# Reading a minibinder's interface with a DUF7660 protein, change by change

At the tip of a short helix, in a stretch crowded with aspartates, the target displayed a phenylalanine. That aromatic ring among negative charges was the landmark of the site on this DUF7660 domain-containing protein from Eubacteriales. The binder was a helical miniprotein of 94 residues.

Target sequence: MENPVEQINNIANMDDFLNFVVRLAMDSKEHPEEWANTTITDYLGQMASWVDDCSVFDDTVDWEKVDYKTFAKILYMGKIYE

Starting binder: SVPFTKEELELIEKLYRLMPKLMKEVRKIVNGNRDMSKLSEEQLDIIIRALVQASNIVIENPSLLSHEEFVVLQKLIKRAVKVWKEKKAAREAQ

Computed backbone of the complex, before any changes:
């Protein structure tokens, strides 16, 4: 996955989001050495950890109405947050 | 003792150059004390909020940081939040 932050920034609709998720899934298979979290439990745990941390400190996001861009960011942080 | 790593200090200096209004107080706090565990809960709150906002700015303008620098930013946020949580828990246990 060459530039995931740029792809997240460009998500405008459901189709963009679905494409991001598929590419992230393929990235886990093609580049596992780049993943901090390689089990389902660790991946989901770090997604939750990142949301818990950022919901305290990021007033710019409506955590009650998460859009596709924020959802993609959460999924990406499951890869890198540790 | 929870010192800022070399990579984290370099990132803070780069973020100060890119977003000086946002990072001014962060840089002042960090230059005053390089050990996160010695910072107050309030100082850590200032740092974390600025770093989260910097992360949002980089997502909107991804050329500002390399991928490796963005990963360091996320690690710094998590480490700072961990120290903040420990101080909050200690205060609330009093």
């Amino acid at each position: 996955m060459e530039n995931p932050v740029e792809q997240i920034n460009n998500i405008a609709n459901m189709d963009d989001f679905l494409n991001f998720v598929v590419r992230l899934a393929m990235d886990s298979k093609e580049h596992p050495e780049e993943w901090a979290n390689t089990t389902i439990t660790d991946y989901l745990g770090q997604m939750a950890s990142w949301v818990d941390d950022c919901s305290v400190f990021d007033d710019t996001v409506d955590w009650e109405k998460v859009d596709y861009k924020t959802f993609a960011k959460i999924l990406y942080m499951g890869k890198i947050y540790e | 003792s929870v010192p800022f790593t070399k990579e984290e200090l370099e990132l803070i200096e780069k973020l100060y150059r890119l977003m000086p209004k946002l990072m001014k107080e962060v840089r002042k706090i960090v230059n005053g004390n390089r050990d996160m565990s010695k910072l107050s809960e309030e100082q850590l709150d200032i740092i974390i909020r600025a770093l989260v906002q910097a992360s949002n700015i980089v997502i909107e303008n991804p050329s500002l940081l390399s991928h490796e620098e963005f990963v360091v930013l996320q690690k710094l946020i998590k480490r700072a939040v961990k120290v903040w949580k420990e101080k909050k828990a200690a205060r609330e246990a009093q």

Every structure and outcome here came from a model's prediction, and none from a lab measurement.

In the starting design, binder helices 3 and 4 surrounded the phenylalanine, target F57, with I48, R49, V52, V81 and W84. Binder R49 and K85 paired with nearby aspartates, while F70 and Q74 covered target M77 and I80. A script chose the changes, and each mutant was built from and compared with the best design so far, called the parent sequence.

## V81K

Once V81K was made, the predicted interaction with the target was severely undermined. Binder V81, on helix 4, had rested against target D53 and F57. Lysine might seem a good partner for the aspartate, but the model could no longer place the binder with confidence. A long, charged side chain probably fitted poorly where a compact, nonpolar one had met the ring.

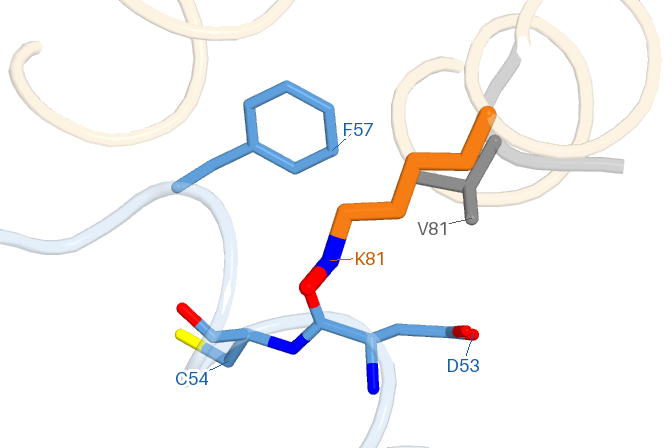
Binder V81K near target D53, C54 and F57, with the old side chain in gray, the new one in orange and target residues in blue. Throughout, dashed lines are the polar contacts of just the one model drawn; the text counts only contacts that most of the models share.

## K78L

Per the model, K78L probably lowered affinity for the target. Binder K78, on helix 4, lay along target Y81 and E82 and hydrogen-bonded to Q46. Leucine kept the contacts with Y81 and E82 but had no polar tip to offer Q46, which suggested that lysine supplied more than a hydrocarbon surface.

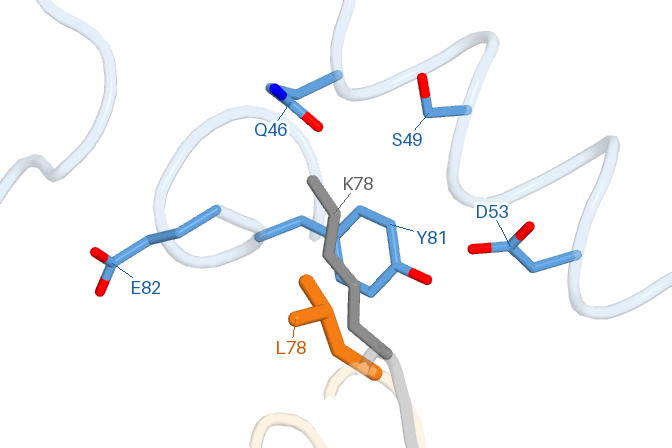
Binder K78L among target Q46, S49, D53, Y81 and E82.

## K78V

In silico, the K78V mutant's affinity declined relative to the parent sequence. The shorter valine still touched target Y81 but reached neither Q46 nor E82. Elsewhere, binder F70 lost its contact with target M77, and binder K75 stopped resting against E82. New hydrogen bonds from binder S55 to target K73 and from binder N56 to target T60 apparently did not make up the difference.

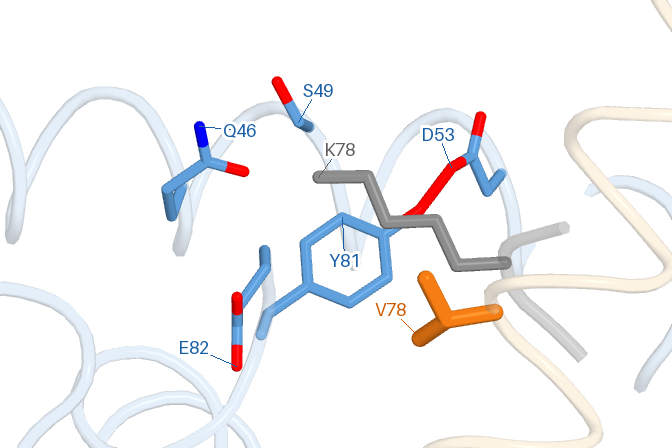
Binder K78V with target Q46, Y81 and E82.

## I48F

With I48F, predicted affinity fell sharply. Binder I48, on helix 3, had leaned on target F57. Two aromatic rings can stack well, but this mutant yielded no reliable bound structure. The larger, stiffer side chain may have crowded a space that isoleucine already filled.

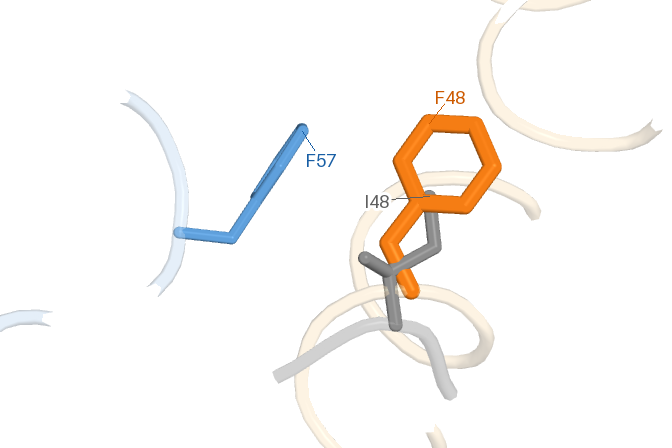
Binder I48F beside target F57.

## I77D

Introducing I77D left predicted binding essentially intact. Binder I77, on helix 4, had only grazed target Y81, and aspartate made no lasting contact. Binder I59 picked up target I8, while binder V52 slipped off F57. Position 77 seemed peripheral enough to tolerate a charge, but with nothing gained, the parent sequence stayed.

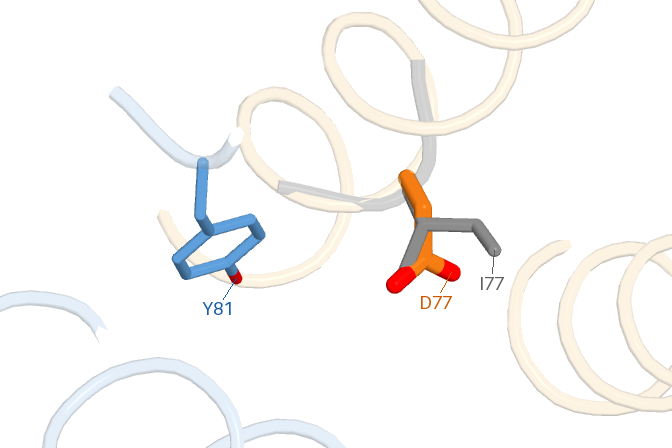
Binder I77D near target Y81.

## R49N/W84V

Given R49N/W84V, the binder was expected to bind far worse. Binder R49 and W84 had both touched target F57, from helices 3 and 4 respectively, and R49 also formed a salt bridge with target D59. The mutant had no dependable placement on the target. Shrinking both side chains plausibly uncovered the ring and removed a charge pair, though the cost could not be divided between them.

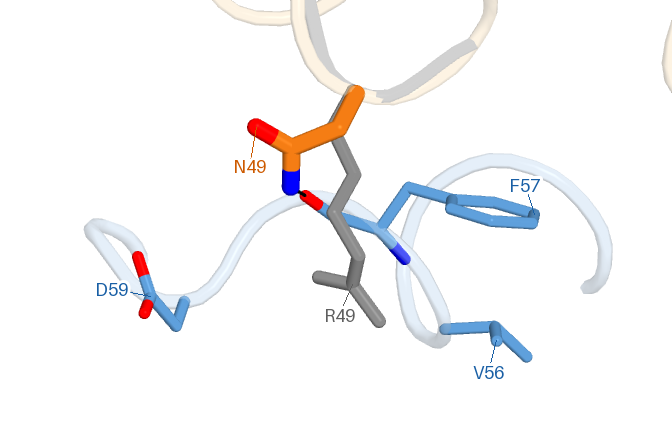
The binder's R49N change with target V56, F57 and D59.

## E60R/Q74R

Once E60R/Q74R was in place, the modelled interaction was greatly weakened. Binder E60, on helix 3, had brushed target N9, while Q74, on helix 4, lay against target M77 and I80. The model did not settle on a complex. An arginine at 74 may have been awkward against that nonpolar patch, but neither change was tested alone.

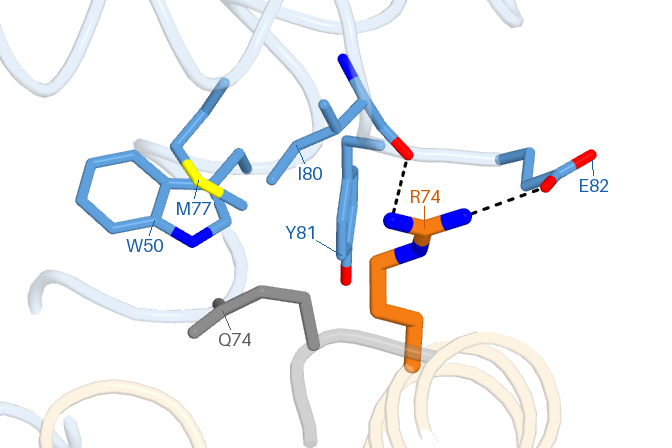
The binder's Q74R change near target W50, M77, I80 and Y81.

## K75I/K78R

According to the model, K75I/K78R probably reduced affinity. On binder helix 4, isoleucine gave up K75's salt bridge with target E82 and hardly reached that residue. Arginine at 78 kept the contacts with target Y81 and E82, but traded the Q46 hydrogen bond for a salt bridge with D53. Every replacement of K78 had now lost Q46 and fared worse, although here the loss at 75 could also have been responsible.

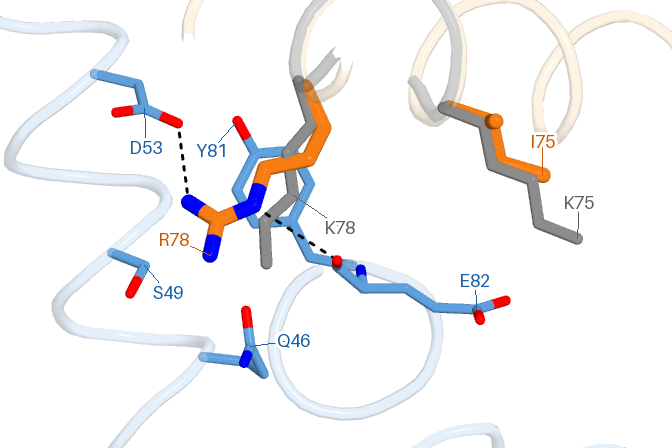
Binder K75I and K78R with target Q46, D53, Y81 and E82.

## R49T/N56R

The computed affinity of R49T/N56R fell below that of the parent sequence. Threonine at binder position 49 lost the salt bridge with target D59 and only skimmed F57. Farther along helix 3, N56 had hydrogen-bonded to target D58, and arginine now formed a salt bridge there while also contacting and hydrogen-bonding to T60. Binder K78 added a hydrogen bond to target S49. The losses at 49 may have outweighed these gains, but the worth of N56R alone remained unknown.

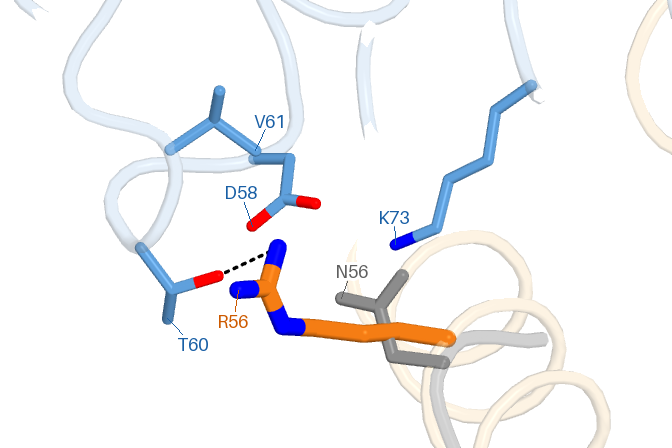
The binder's N56R change with target D58, T60, V61 and K73.

## V52A

In the case of V52A, affinity was predicted to decrease. Binder V52, on helix 3, sat against target F57 and D58, and alanine was almost too short to reach either. A new hydrogen bond from binder N56 to target T60 did not rescue the mutant. Removing two methyl groups probably left the interface underfilled.

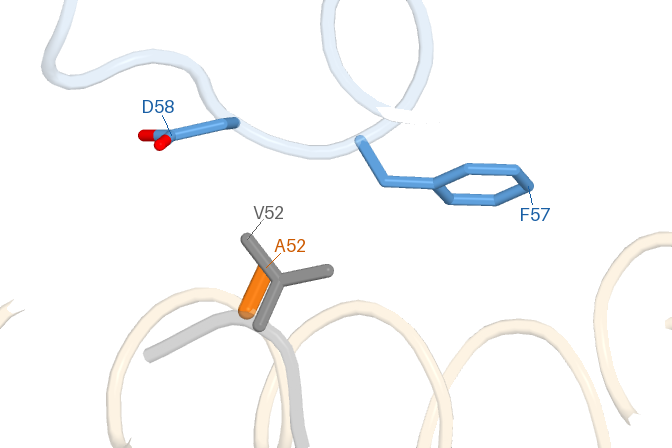
Binder V52A facing target F57 and D58.

## I48Y/E60Y

Introducing I48Y/E60Y cut predicted binding drastically. Binder I48 had contacted target F57, and E60 had lightly touched N9, but with both tyrosines present no trustworthy complex emerged. The result echoed I48F and fitted the idea that position 48 lacked room for a ring, though E60Y may have contributed too.

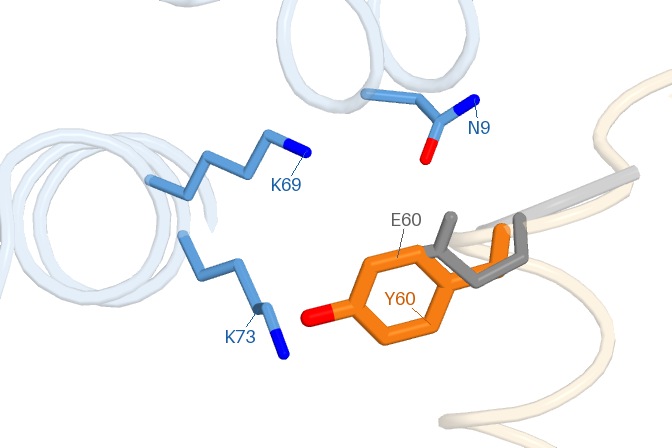
The binder's E60Y change near target N9, K69 and K73.

## R49D

When the binder was given R49D, it was predicted to bind worse. Aspartate broke the salt bridge with target D59, kept only a faint contact with F57, and brought negative charge to an already acidic stretch. Binder Q74 gained a hydrogen bond to target W50, evidently too little to compensate. As a single change, this showed directly that the model preferred arginine here, probably for both its reach and its charge.

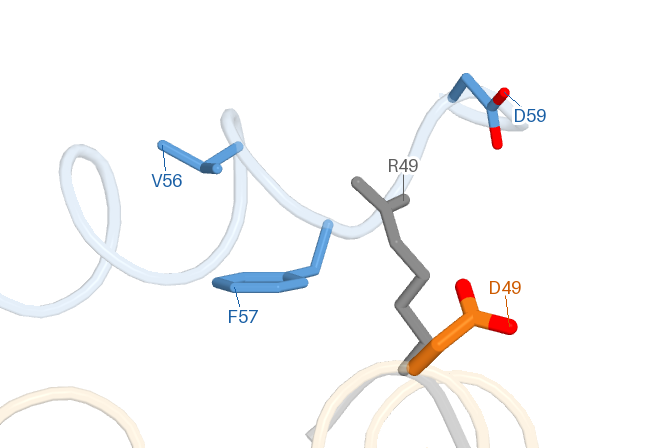
Binder R49D with target V56, F57 and D59.

## S55R/E60Y

Once S55R/E60Y was made, the predicted interaction deteriorated badly. On binder helix 3, S55 had made no consistent target contact and E60 only a marginal one with N9, yet the mutant could not be confidently positioned. The old contacts did not explain this. Added bulk may have obstructed the fit, but E60Y was never tried alone, so the blame could not be assigned.

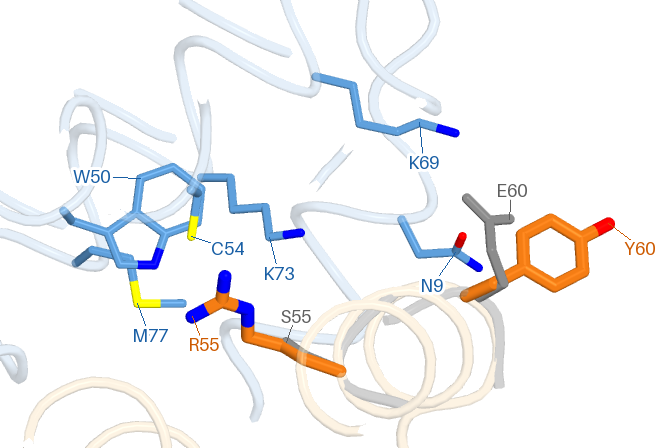
Binder S55R and E60Y, laid onto the earlier design's pose, with target N9, W50, C54, K69, K73 and M77.

## R49M/E60Q

Per the model, R49M/E60Q likely lowered affinity. Methionine at binder position 49 preserved the contact with target F57 but could not form the salt bridge with D59. Glutamine at 60 grazed target N9 much as glutamate had. Although the two changes came together, the result agreed with the other mutants at 49: covering the ring seemed insufficient without the positive charge.

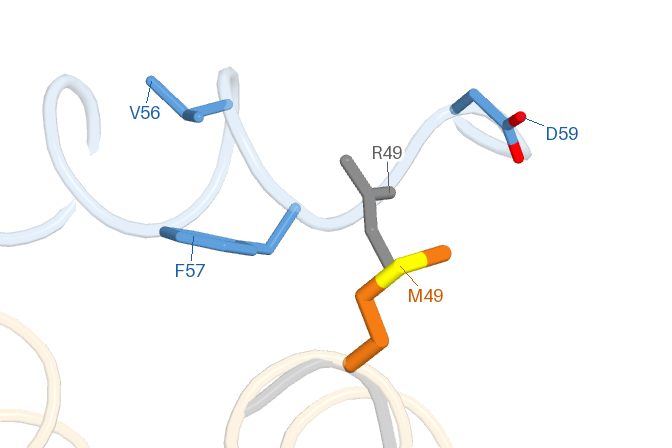
The binder's R49M change beside target V56, F57 and D59.

## H67N

In silico, the H67N mutant's affinity improved greatly over the parent sequence. Binder H67, early in helix 4, had hydrogen-bonded to target Y76. Asparagine gave that up and rested against P4, near the target's N-terminus. Elsewhere, binder R49 gained a hydrogen bond to the backbone of target V56, binder P62 met target N9, and binder K78 hydrogen-bonded to target S49.

The local exchange hardly explained so large an effect. Such scattered gains suggested that the smaller side chain let the whole binder seat more comfortably. H67N was carried forward in the new parent sequence.

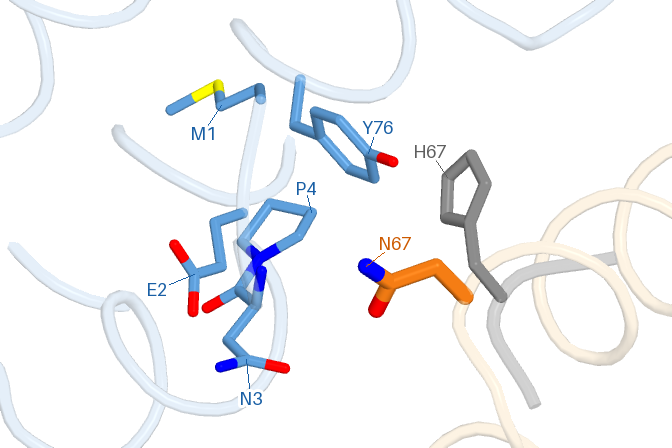
Binder H67N with target N3, P4 and Y76.

## A80L

With A80L added, predicted affinity stayed about where it was. Neither alanine nor leucine at this position on binder helix 4 made a lasting target contact, so the extra nonpolar surface presumably had nothing on the target to cover. The change was not kept.

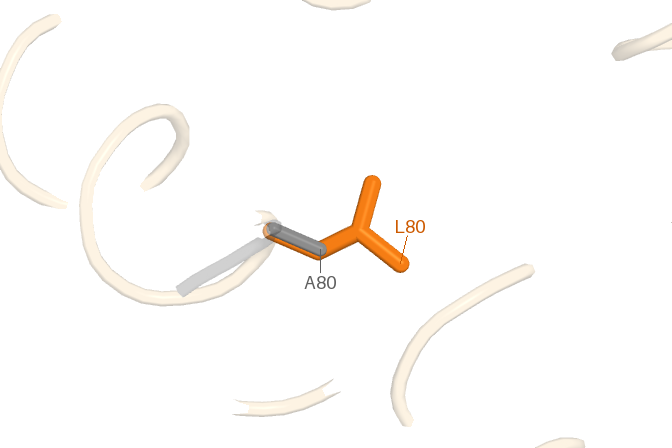
Binder A80L, with no target residue close enough to be drawn.

## V81K on the H67N background

Introducing V81K into the new parent sequence lowered predicted binding steeply. Binder V81 had still been touching target D53 and F57, and lysine again left the model unsure where the binder belonged. The same result on two backgrounds supported the inference that this spot suited a small, nonpolar side chain.

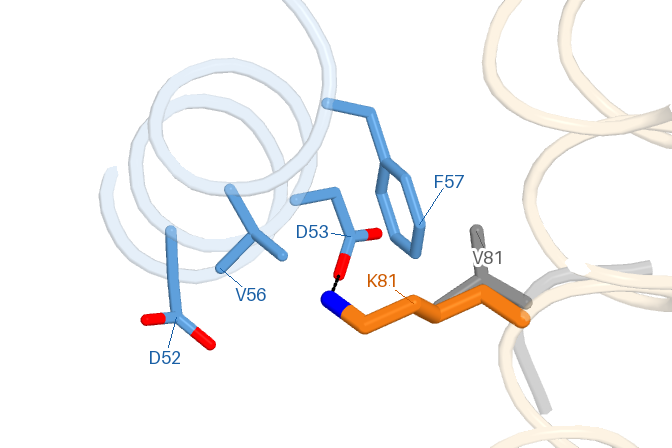
Binder V81K near target D52, D53, V56 and F57.

## V52F/V71R

Given V52F/V71R, the binder was expected to bind better. In this parent sequence, binder V52 rested only on target D58, whereas phenylalanine spread across W50, D53, C54, F57 and D58. On binder helix 4, position 71 gave up valine's contact with target I80, and arginine just brushed E34.

The surroundings shifted too. Binder I59 moved from target V5 to I8, and binder P62 also left V5. Binder E60 settled against target N9 while losing a salt bridge with K69, and binder N67 hydrogen-bonded to target N3.

A ring filling space beside target W50 and F57 was an attractive explanation, consistent with the decline seen for V52A, but no mutant separated it from V71R. Both changes passed into the parent sequence.

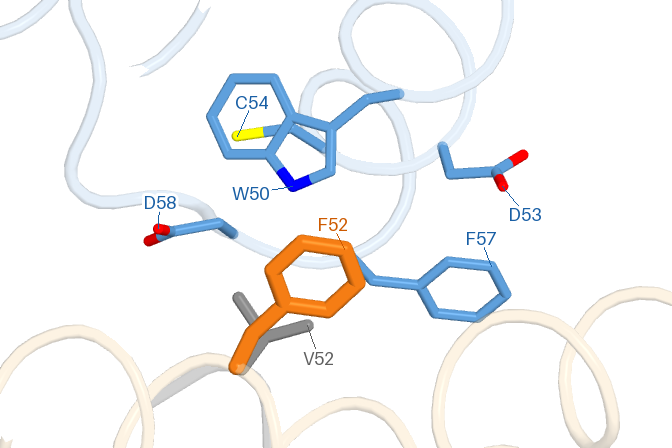
The binder's V52F change among target W50, D53, C54, F57 and D58.

## E60H/K85E

Once E60H/K85E was made, the predicted interaction remained comparable to that of the parent sequence. Histidine at binder position 60 loosened the contact with target N9. On helix 4, glutamate replaced K85's salt bridges with target D52 and D53, putting like charges close together.

That reversal would ordinarily be unfavorable, and the contacts did not fully explain its mildness. The lost salt bridges may have been exposed to water and worth little, or offset by other shifts. Binder R71 gained a hydrogen bond to the backbone of target E34 and binder P62 regained target V5, while binder N67 exchanged target N3 for P4 and binder I59 lost target I8. Neither change was kept.

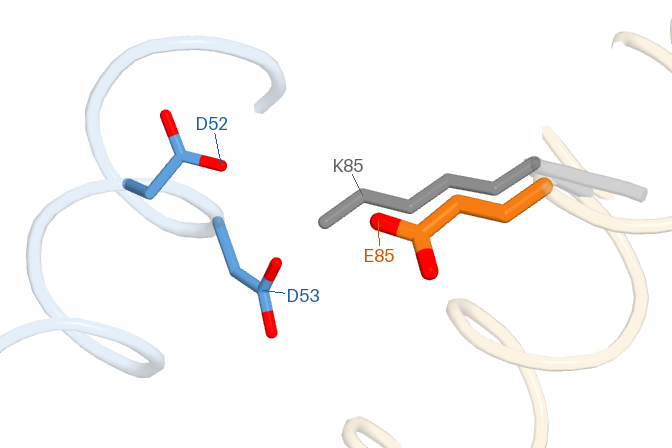
The binder's K85E change facing target D52 and D53.

## The resulting design

The best design carried V52F/H67N/V71R. Its predicted binding was far better than that of the starting design, and its interface was modelled with confidence.

Final binder: SVPFTKEELELIEKLYRLMPKLMKEVRKIVNGNRDMSKLSEEQLDIIIRALFQASNIVIENPSLLSNEEFRVLQKLIKRAVKVWKEKKAAREAQ

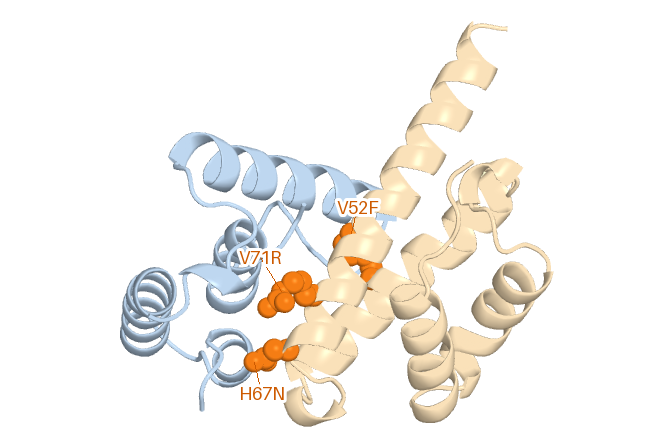
The whole final complex, with the target in pale blue, the binder in pale orange and side chains that differ from the start as orange spheres.

## What this target wants from a binder

The predictions favored a close, largely nonpolar fit around target F57, supplied by binder positions 48, 49, 52, 81 and 84. Isoleucine suited 48 and valine suited 81. Position 52 appeared to want bulk, with phenylalanine reaching toward target W50, although it was tested only alongside V71R. Tryptophan at 84 also covered F57 but was never changed alone.

Around that core, the model preferred long, positively charged side chains at two binder positions: arginine at 49 to pair with target D59, and lysine at 78 to lie along Y81 and E82 while reaching Q46. Near the target's N-terminus, asparagine at binder position 67 was strongly favored over histidine. Binder F70 and Q74 covered target M77 and I80 in the best design, though their individual worth was not isolated.

The predictions argued against aromatic rings at binder position 48, lysine at 81, alanine at 52 and the replacements tried at 49 and 78. Paired changes that put arginine or tyrosine at 60 also fared badly, with the cause unresolved. Changes at 77 and 80, and the charge reversal at 85 together with E60H, made little predicted difference.